# Fitting a nanobody to the ribonuclease P protein of Anaplasma

A protein surface rich in arginine, lysine and serine poses an awkward chemical problem: its polar groups are well served by water, and a binder must compensate for whatever water it displaces. The target here, the protein component of ribonuclease P from Anaplasma, presented such a surface.

Target sequence: MRLRGVVTLKKRREFSHARFSGRSASSGGLLLQAVEDPAGPSGSAGLVRVGFTVSKKSGNSVVRNRIRRRLRVVAQDVISASAARGFCYVFVSSSRLSYAKVSDLRSSLVSCLKRLKLYTPASD

Starting nanobody: QVQLVESGGGLVQAGGSLRLSCAASRRGSDFLQTAWFRQAPGKEREFVAKIITEFDLETYGDSVKGRFTISRDNAEYLVYLQMDSLKPEDTAVYYCAADEGSSSYLSVNHFKYWGQGTQVTVSS

The predicted pose of the binder on its target:
């Protein structure tokens, strides 16, 4: 599924790079990993790059797909508008996200971005 | 005050195995991540493995991938490093490190808490 306003990470090494070299914060069962994008803030036509890791320990396939859908909604809404450019962001789920609504995930993501000092909402 | 204590080091022949343990001095310490590093004489401290405990996310250094396994026991607040197929090149002091991740920048190289180290010697 194509996301509006962001570019999706596809390669395993991109996920490994975020995990090994990035910074992370967690809130509400969401782990957010952020790593500087090698292409810089203007890479990918200025769009922020995002990835999603929803492990099998997060639930069965129905639960995991629901988590993915909700995370994608939150990424489109928050990352494109309020996350610092020049970074790749990877969302990692835990089993706690099986209970999370989109509003809960949005709050958790904003909390993570603030803790990483990557929260840059448009003013006015 | 939280301190980390390593144990399980010792002398072993090449091809052998050892299991290191890392314990927090205070129960209920809620670290986001726990890692093992090692330092051979005259060399820089080298990343070995880390685990982001709530998310069961394991990362390994290239030199130990496939031979070492990091794991945890949440009931005992212990993190283990199982080292199999040991080589003389694995001889080093092994350090446990941890970080809370709740309120500051995190990177794979920025750990707030460290143990004193345990010696592992692998003979030919």
């Amino acid at each position: 599924m194509r996301l509006r306003g962001v570019v999706t990470l596809k390669k395993r090494r991109e996920f490994s790079h975020a995990r090994f070299s990035g910074r992370s914060a967690s809130s509400g069962g969401l782990l957010l990993q952020a790593v500087e994008d090698p292409a810089g803030p203007s890479g990918s036509a200025g769009l922020v790059r995002v990835g999603f890791t929803v492990s099998k320990k997060s639930g069965n396939s129905v639960v995991r797909n629901r988590i993915r859908r909700r995370l994608r909604v939150v990424a489109q809404d928050v990352i494109s508008a309020s996350a610092a450019r020049g970074f790749c962001y990877v969302f990692v789920s835990s089993s706690r996200l099986s209970y999370a609504k989109v509003s809960d995930l949005r709050s958790s993501l904003v909390s993570c971005l603030k803790r990483l000092k990557l929260y840059t909402p448009a003013s006015d | 005050q939280v301190q980390l204590v390593e144990s399980g080091g010792g002398l072993v022949q090449a091809g052998g195995s050892l299991r290191l343990s890392c314990a927090a001095s205070r129960r209920g310490s809620d670290f986001l991540q726990t890692a093992w590093f090692r330092q051979a004489p005259g060399k820089e401290r080298e990343f070995v493995a880390k685990i982001i405990t709530e998310f069961d996310l394991e990362t390994y250094g290239d030199s130990v991938k496939g031979r070492f396994t990091i794991s945890r026991d949440n009931a005992e607040y212990l993190v283990y490093l199982q080292m199999d197929s040991l080589k003389p090149e694995d001889t080093a002091v092994y350090y446990c490190a941890a970080d809370e991740g709740s309120s500051s920048y995190l990177s794979v190289n920025h750990f707030k808490y460290w143990g004193q180290g345990t010696q592992v010697t692998v003979s030919s």

All structures and changes in binding described here were computed, not measured. Residues are numbered sequentially along each chain, without an antibody numbering scheme. In each round, a script made substitutions in the template, meaning the best design so far.

## The three binding loops

In round 1, with L32Y/L57S/G101Y, predicted binding weakened. The substitutions placed tyrosines in the nanobody's CDR1 and CDR3 loops and a small polar serine in CDR2. Neither the starting design nor this variant could be placed reliably on the target, so contacts could not explain the loss.

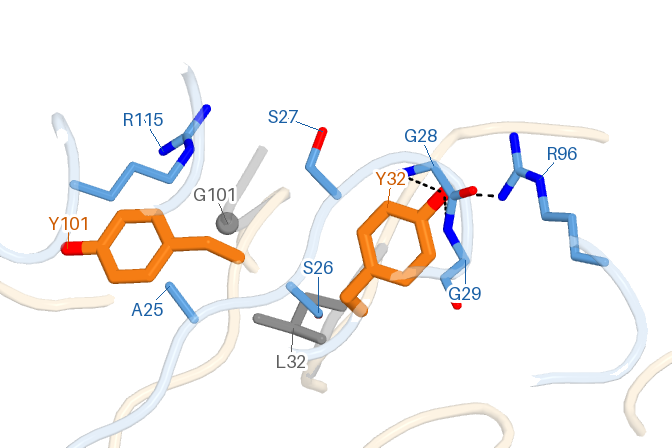
L32Y/G101Y near target A25 to G29, R96 and R115, with the old binder laid onto the new pose, old side chains in gray, new ones in orange and target residues in blue. The close-ups each come from a single predicted structure, whose polar contacts are dashed; the text counts only contacts that most of the models share.

In round 2, the effect of F55Y/L57G/L106E on modelled binding was negative. CDR2 gained a hydroxyl and lost a leucine side chain, while CDR3 traded a leucine for an acid. Reduced hydrophobicity may have mattered, but the binding geometry remained uncertain. The starting design stayed the template.

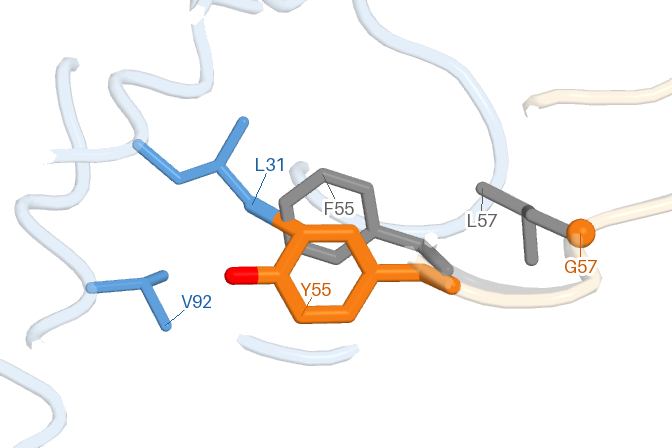
F55Y/L57G near target L31 and V92, with the old binder laid onto the new pose.

In round 3, the predicted outcome for L32F/Y105T/V108N was a gain over the template. A credible complex emerged, in which F32 of CDR1 rested against L31 on a target strand. In CDR3, T105 had no persistent partner and N108 only grazed target F20. No single substitution could be credited, and all three were carried forward.

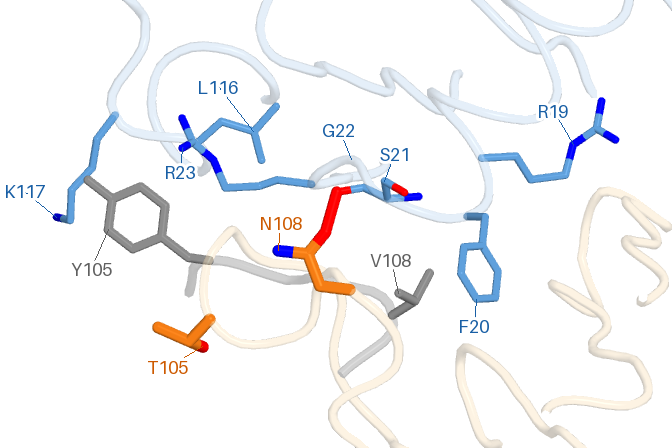
Y105T/V108N near target R19 to R23, L116 and K117.

## CDR3 and the strand around target S24

In round 4, computed binding by the L106W variant surpassed that of the template. The CDR3 leucine had made no lasting contact, whereas the tryptophan lay against target S24 and A25 and formed a main-chain hydrogen bond with the S24 backbone. Binder T105 also reached target R115, and binder N108 gained hydrogen bonds to the backbone of target A18 and R19.

Small residues such as serine and alanine leave room for a broad ring to approach a strand. The indole probably used that room and helped seat the rest of the loop. L106W joined the template.

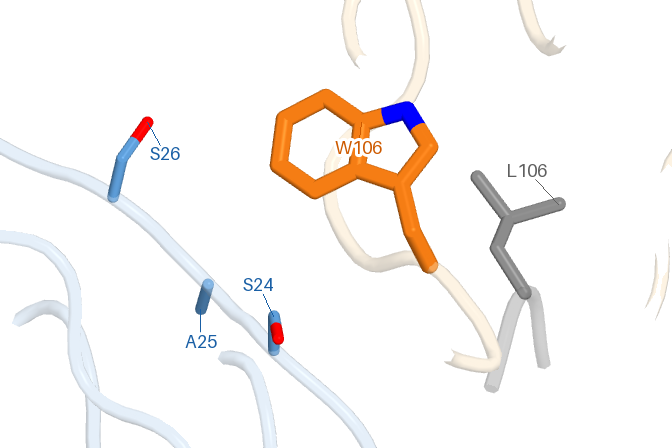
L106W beside target S24, A25 and S26.

## CDR2 and CDR3 across the target's strands and helices

In round 5, I52L/L57P/S107V seemed to leave predicted affinity far lower. In the template's CDR2, I52 had touched target L31, and L57 had lain against target R19 and V92. S107 in CDR3 had merely brushed target G22. The variant had no dependable placement. Proline restricts the backbone and may have distorted CDR2, although its effect was not isolated.

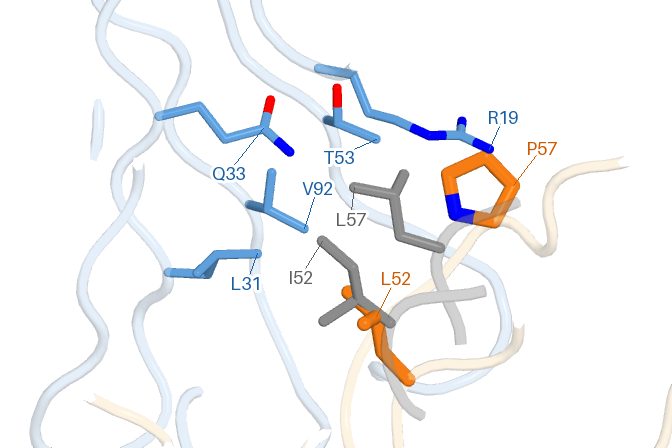
I52L/L57P near target R19, L31, Q33, T53 and V92.

In round 6, with F55S/E58F/N109I, modelled binding weakened sharply, and no reliable complex was found. Binder F55 had covered a broad target patch formed by S26, G29, L30, L31, V92, S93 and S94, which serine could hardly fill. Binder E58 had only skimmed target R19, while N109 had rested on target F20 and shared a backbone hydrogen bond with it. Removing the ring was a plausible cause, but the other changes could have contributed.

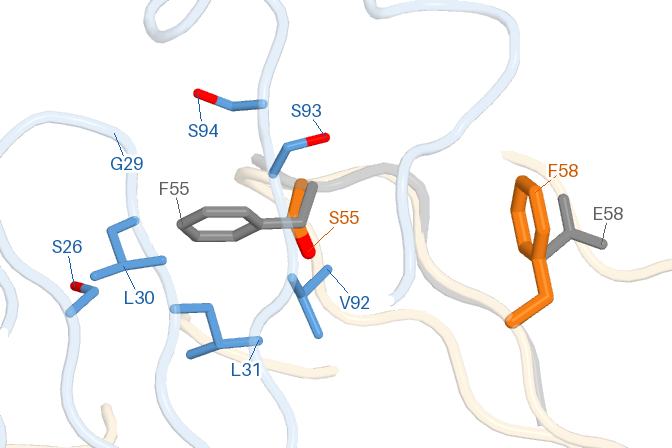
F55S/E58F with target S26, G29 to L31 and V92 to S94, the variant laid onto the earlier pose.

In round 7, the effect of Q33A/T105Y/W106Y on computed binding was strongly negative. Binder position 33, in CDR1, made no stable contact before or after. T105 had leaned on target R115 and L116, but the restored tyrosine engaged neither. Y106 only grazed target R23, losing the tryptophan's packing and backbone hydrogen bond.

Binder K50 also lost its hydrogen bond to target R19, and L57 left target V92, although F32 gained contact with target S26. An aromatic ring at 106 was apparently not enough to hold the arrangement in this combination.

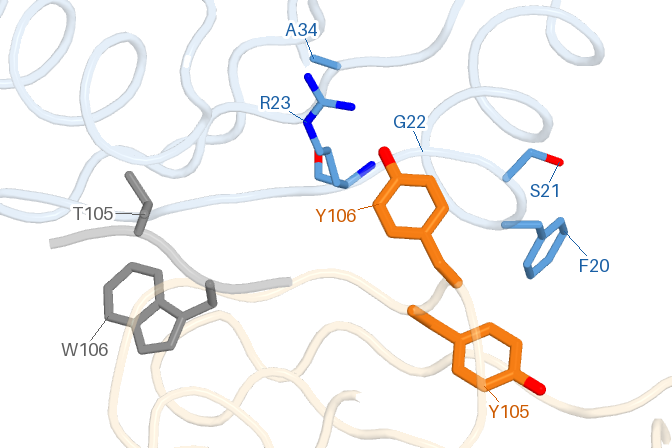
T105Y/W106Y near target F20 to R23 and A34, with the old binder laid onto the new pose.

In round 8, predicted binding by the F55Y/S104N/N108S variant trailed far behind that of the template, and its position on the target became uncertain. Binder S104 had made only glancing contacts. N108, however, had hydrogen-bonded to target S24 and to the backbone of A18, R19 and G22. Serine may have been too short to maintain that network, and the added hydroxyl at binder position 55 may have been costly to bury.

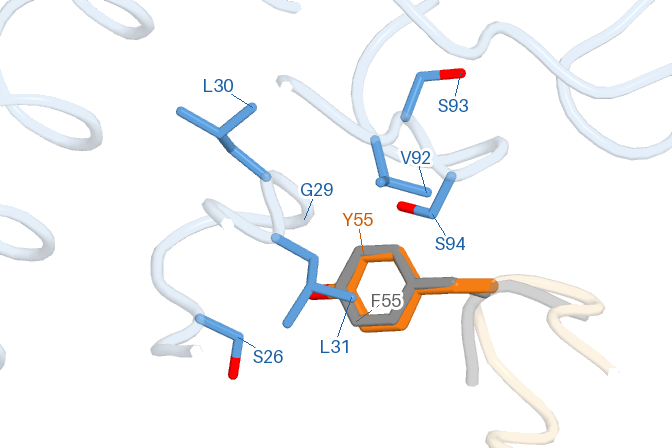
F55Y beside target S26, G29 to L31 and V92 to S94.

In round 9, F55I/L57F/N108Q appeared to leave expected affinity much lower. The changes put a branched chain where binder F55 had covered its patch, a ring where L57 had met target R19 and V92, and a longer amide in place of N108. No trustworthy complex remained. Each substitution preserved broad chemical character, which suggested that shape and reach mattered at one or more of these positions.

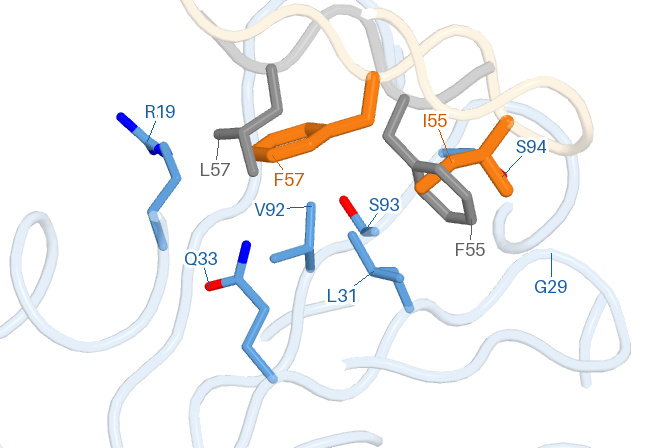
F55I/L57F near target R19, G29, L31, Q33 and V92 to S94.

In round 10, the modelled outcome for G28L/S104G/S107R was a large loss against the template. Binder position 28, in CDR1, stayed out of steady contact, and R107 lost the serine's light touch on target G22. G104 gained a backbone hydrogen bond with target S24, but the nanobody shifted, and its K50, L57 and T105 lost their respective contacts with target R19, V92 and R115. The new bond apparently could not repay that disruption.

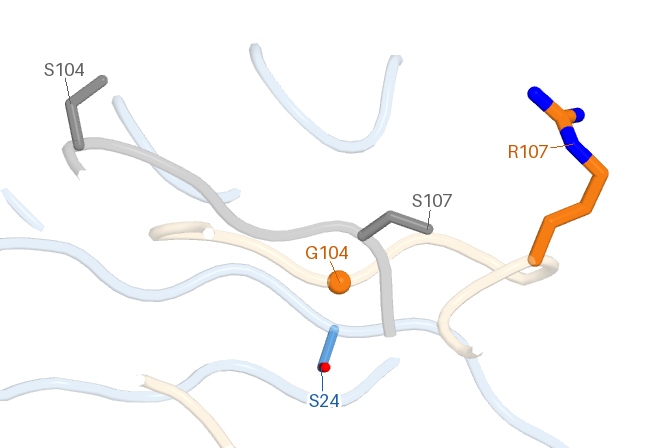
S104G/S107R near target S24, with the old binder laid onto the new pose.

## CDR1 and the surface around target L31

In round 11, with F32H/L57Y/N109E, computed binding weakened. Binder H32 exchanged target L31 for A25 and S26, hydrogen-bonding to the latter, while Y57 kept target R19 and V92 and added L31. The nanobody moved, bringing its E54 against target S94 and R96.

Meanwhile, E109 lost the asparagine's hold on target F20, framework residue F47 also left F20, and binder K50 and D56 lost target R19 and K57, respectively. Losses around the target helix bearing R19 and F20 may have outweighed the gains.

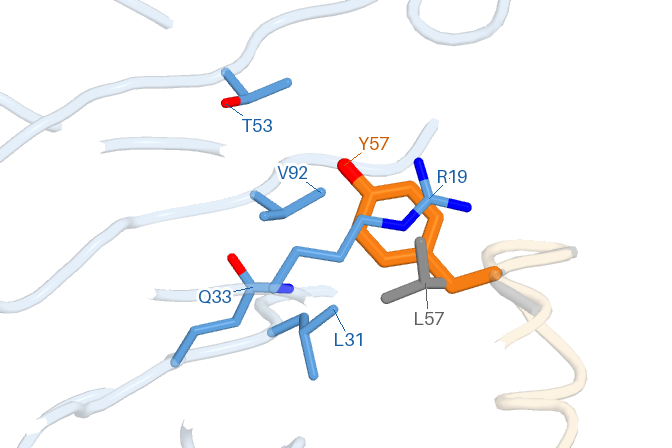
L57Y near target R19, L31, Q33, T53 and V92, with the old binder laid onto the new pose.

In round 12, the effect of F32A on predicted binding was negative. Alanine lost the ring's contact with target L31, and binder W106 moved from target A25 to L31, perhaps partly filling the vacancy. This single substitution supported a packing role for F32, which stayed in the template.

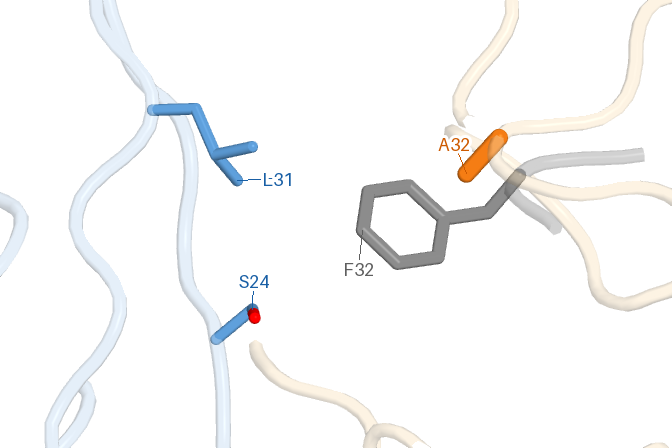
F32A beside target S24 and L31.

## Charged and polar positions in CDR3 and CDR2

In round 13, the computed outcome for D99E was a gain over the template. This CDR3 substitution kept the negative charge and lengthened the side chain by a methylene group. Neither residue touched the target consistently, so the contacts did not explain the improvement. D99E was carried forward.

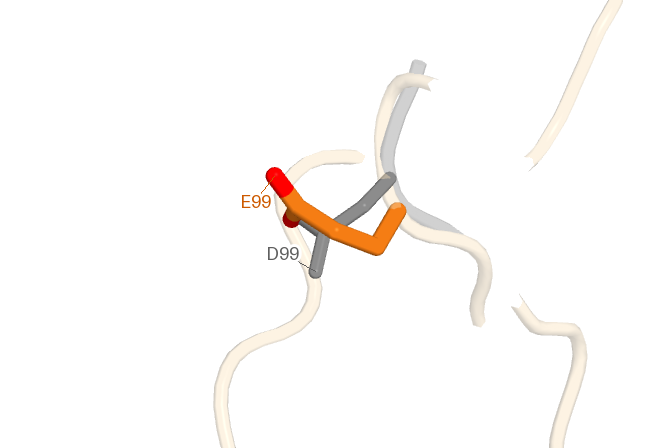
D99E, with no target residue close enough to be drawn.

In round 14, modelled binding by the S107R variant resembled that of the template. The CDR3 serine had brushed target G22 and R23, and the arginine lay against R23. Added packing may have been offset by repulsion between like charges. The template kept its serine, but the result suggested that S107R alone had not caused the loss in round 10.

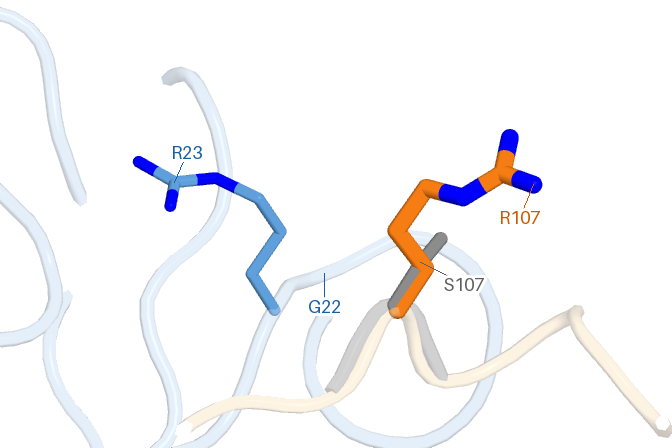
S107R beside target G22 and R23.

In round 15, N108D seemed to leave predicted affinity far lower. The asparagine had nestled against target R19, F20, G22 and R23, hydrogen-bonding to S24 and the backbone of A18 and G22. Aspartate retained only a faint contact with G22. Binder F32 also lost target S24, and T105 lost target L116.

The two side chains are almost the same size, but asparagine's amide can donate hydrogen bonds to backbone carbonyls, whereas a carboxylate cannot and is harder to strip of water. Together with the serine and glutamine variants, this pointed to a need for a neutral donor of a particular length.

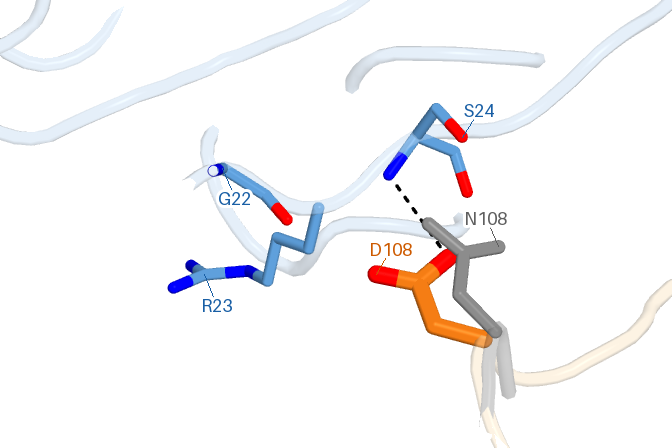
N108D near target G22, R23 and S24, with the old binder laid onto the new pose.

In round 16, with D56K/S104A/S107R, predicted binding improved. In CDR2, K56 still lay against target K57 but gave up the aspartate's salt bridge. In CDR3, A104 grazed target S24, A25 and R115, and R107 grazed target G22 and R23, much as the serines had. These contacts offered no clear reason for the gain, and S107R alone had been neutral. All three substitutions were kept.

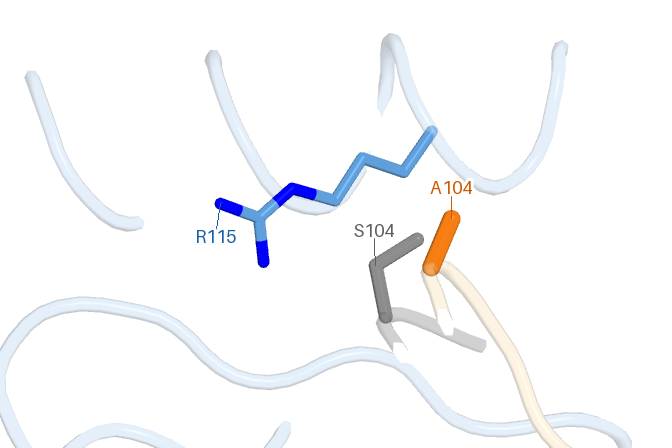
S104A beside target R115.

## The assembled interface

The design from round 16 was the best overall. It carried L32F/D56K/D99E/S104A/Y105T/L106W/S107R/V108N, had a confidently modelled interface and was predicted to bind far better than the starting nanobody.

Final sequence: QVQLVESGGGLVQAGGSLRLSCAASRRGSDFFQTAWFRQAPGKEREFVAKIITEFKLETYGDSVKGRFTISRDNAEYLVYLQMDSLKPEDTAVYYCAAEEGSSATWRNNHFKYWGQGTQVTVSS

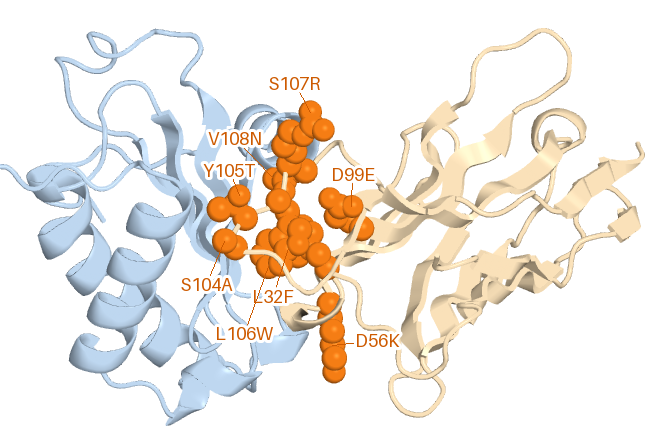
The whole final complex, with the target in pale blue, the binder in pale orange and side chains that differ from the start as orange spheres.

The predictions favored a binder that combined aromatic packing on the target's strands with hydrogen bonds to its backbone. Single substitutions gave the clearest support for tryptophan at 106 against target S24 and A25, asparagine at 108 beside target A18 to S24, and phenylalanine at 32 against target L31. Glutamate was preferred to aspartate at 99, for reasons that remained unclear.

Combined substitutions more tentatively favored phenylalanine at 55 and aliphatic residues at 52 and 57 around target L31 and V92, with a compact threonine at 105 against target R115 and L116. Around this core, binder F47 and T59 met target F20, K50 and T59 hydrogen-bonded to target R19, and E54 and E58 formed salt bridges with target R96 and K57, respectively.

The predictions disfavored aspartate at 108 and alanine at 32, along with combinations that replaced binder F55, L57 or W106, or that gained a local contact while shifting the nanobody and loosening its hold on the backbone of target R19.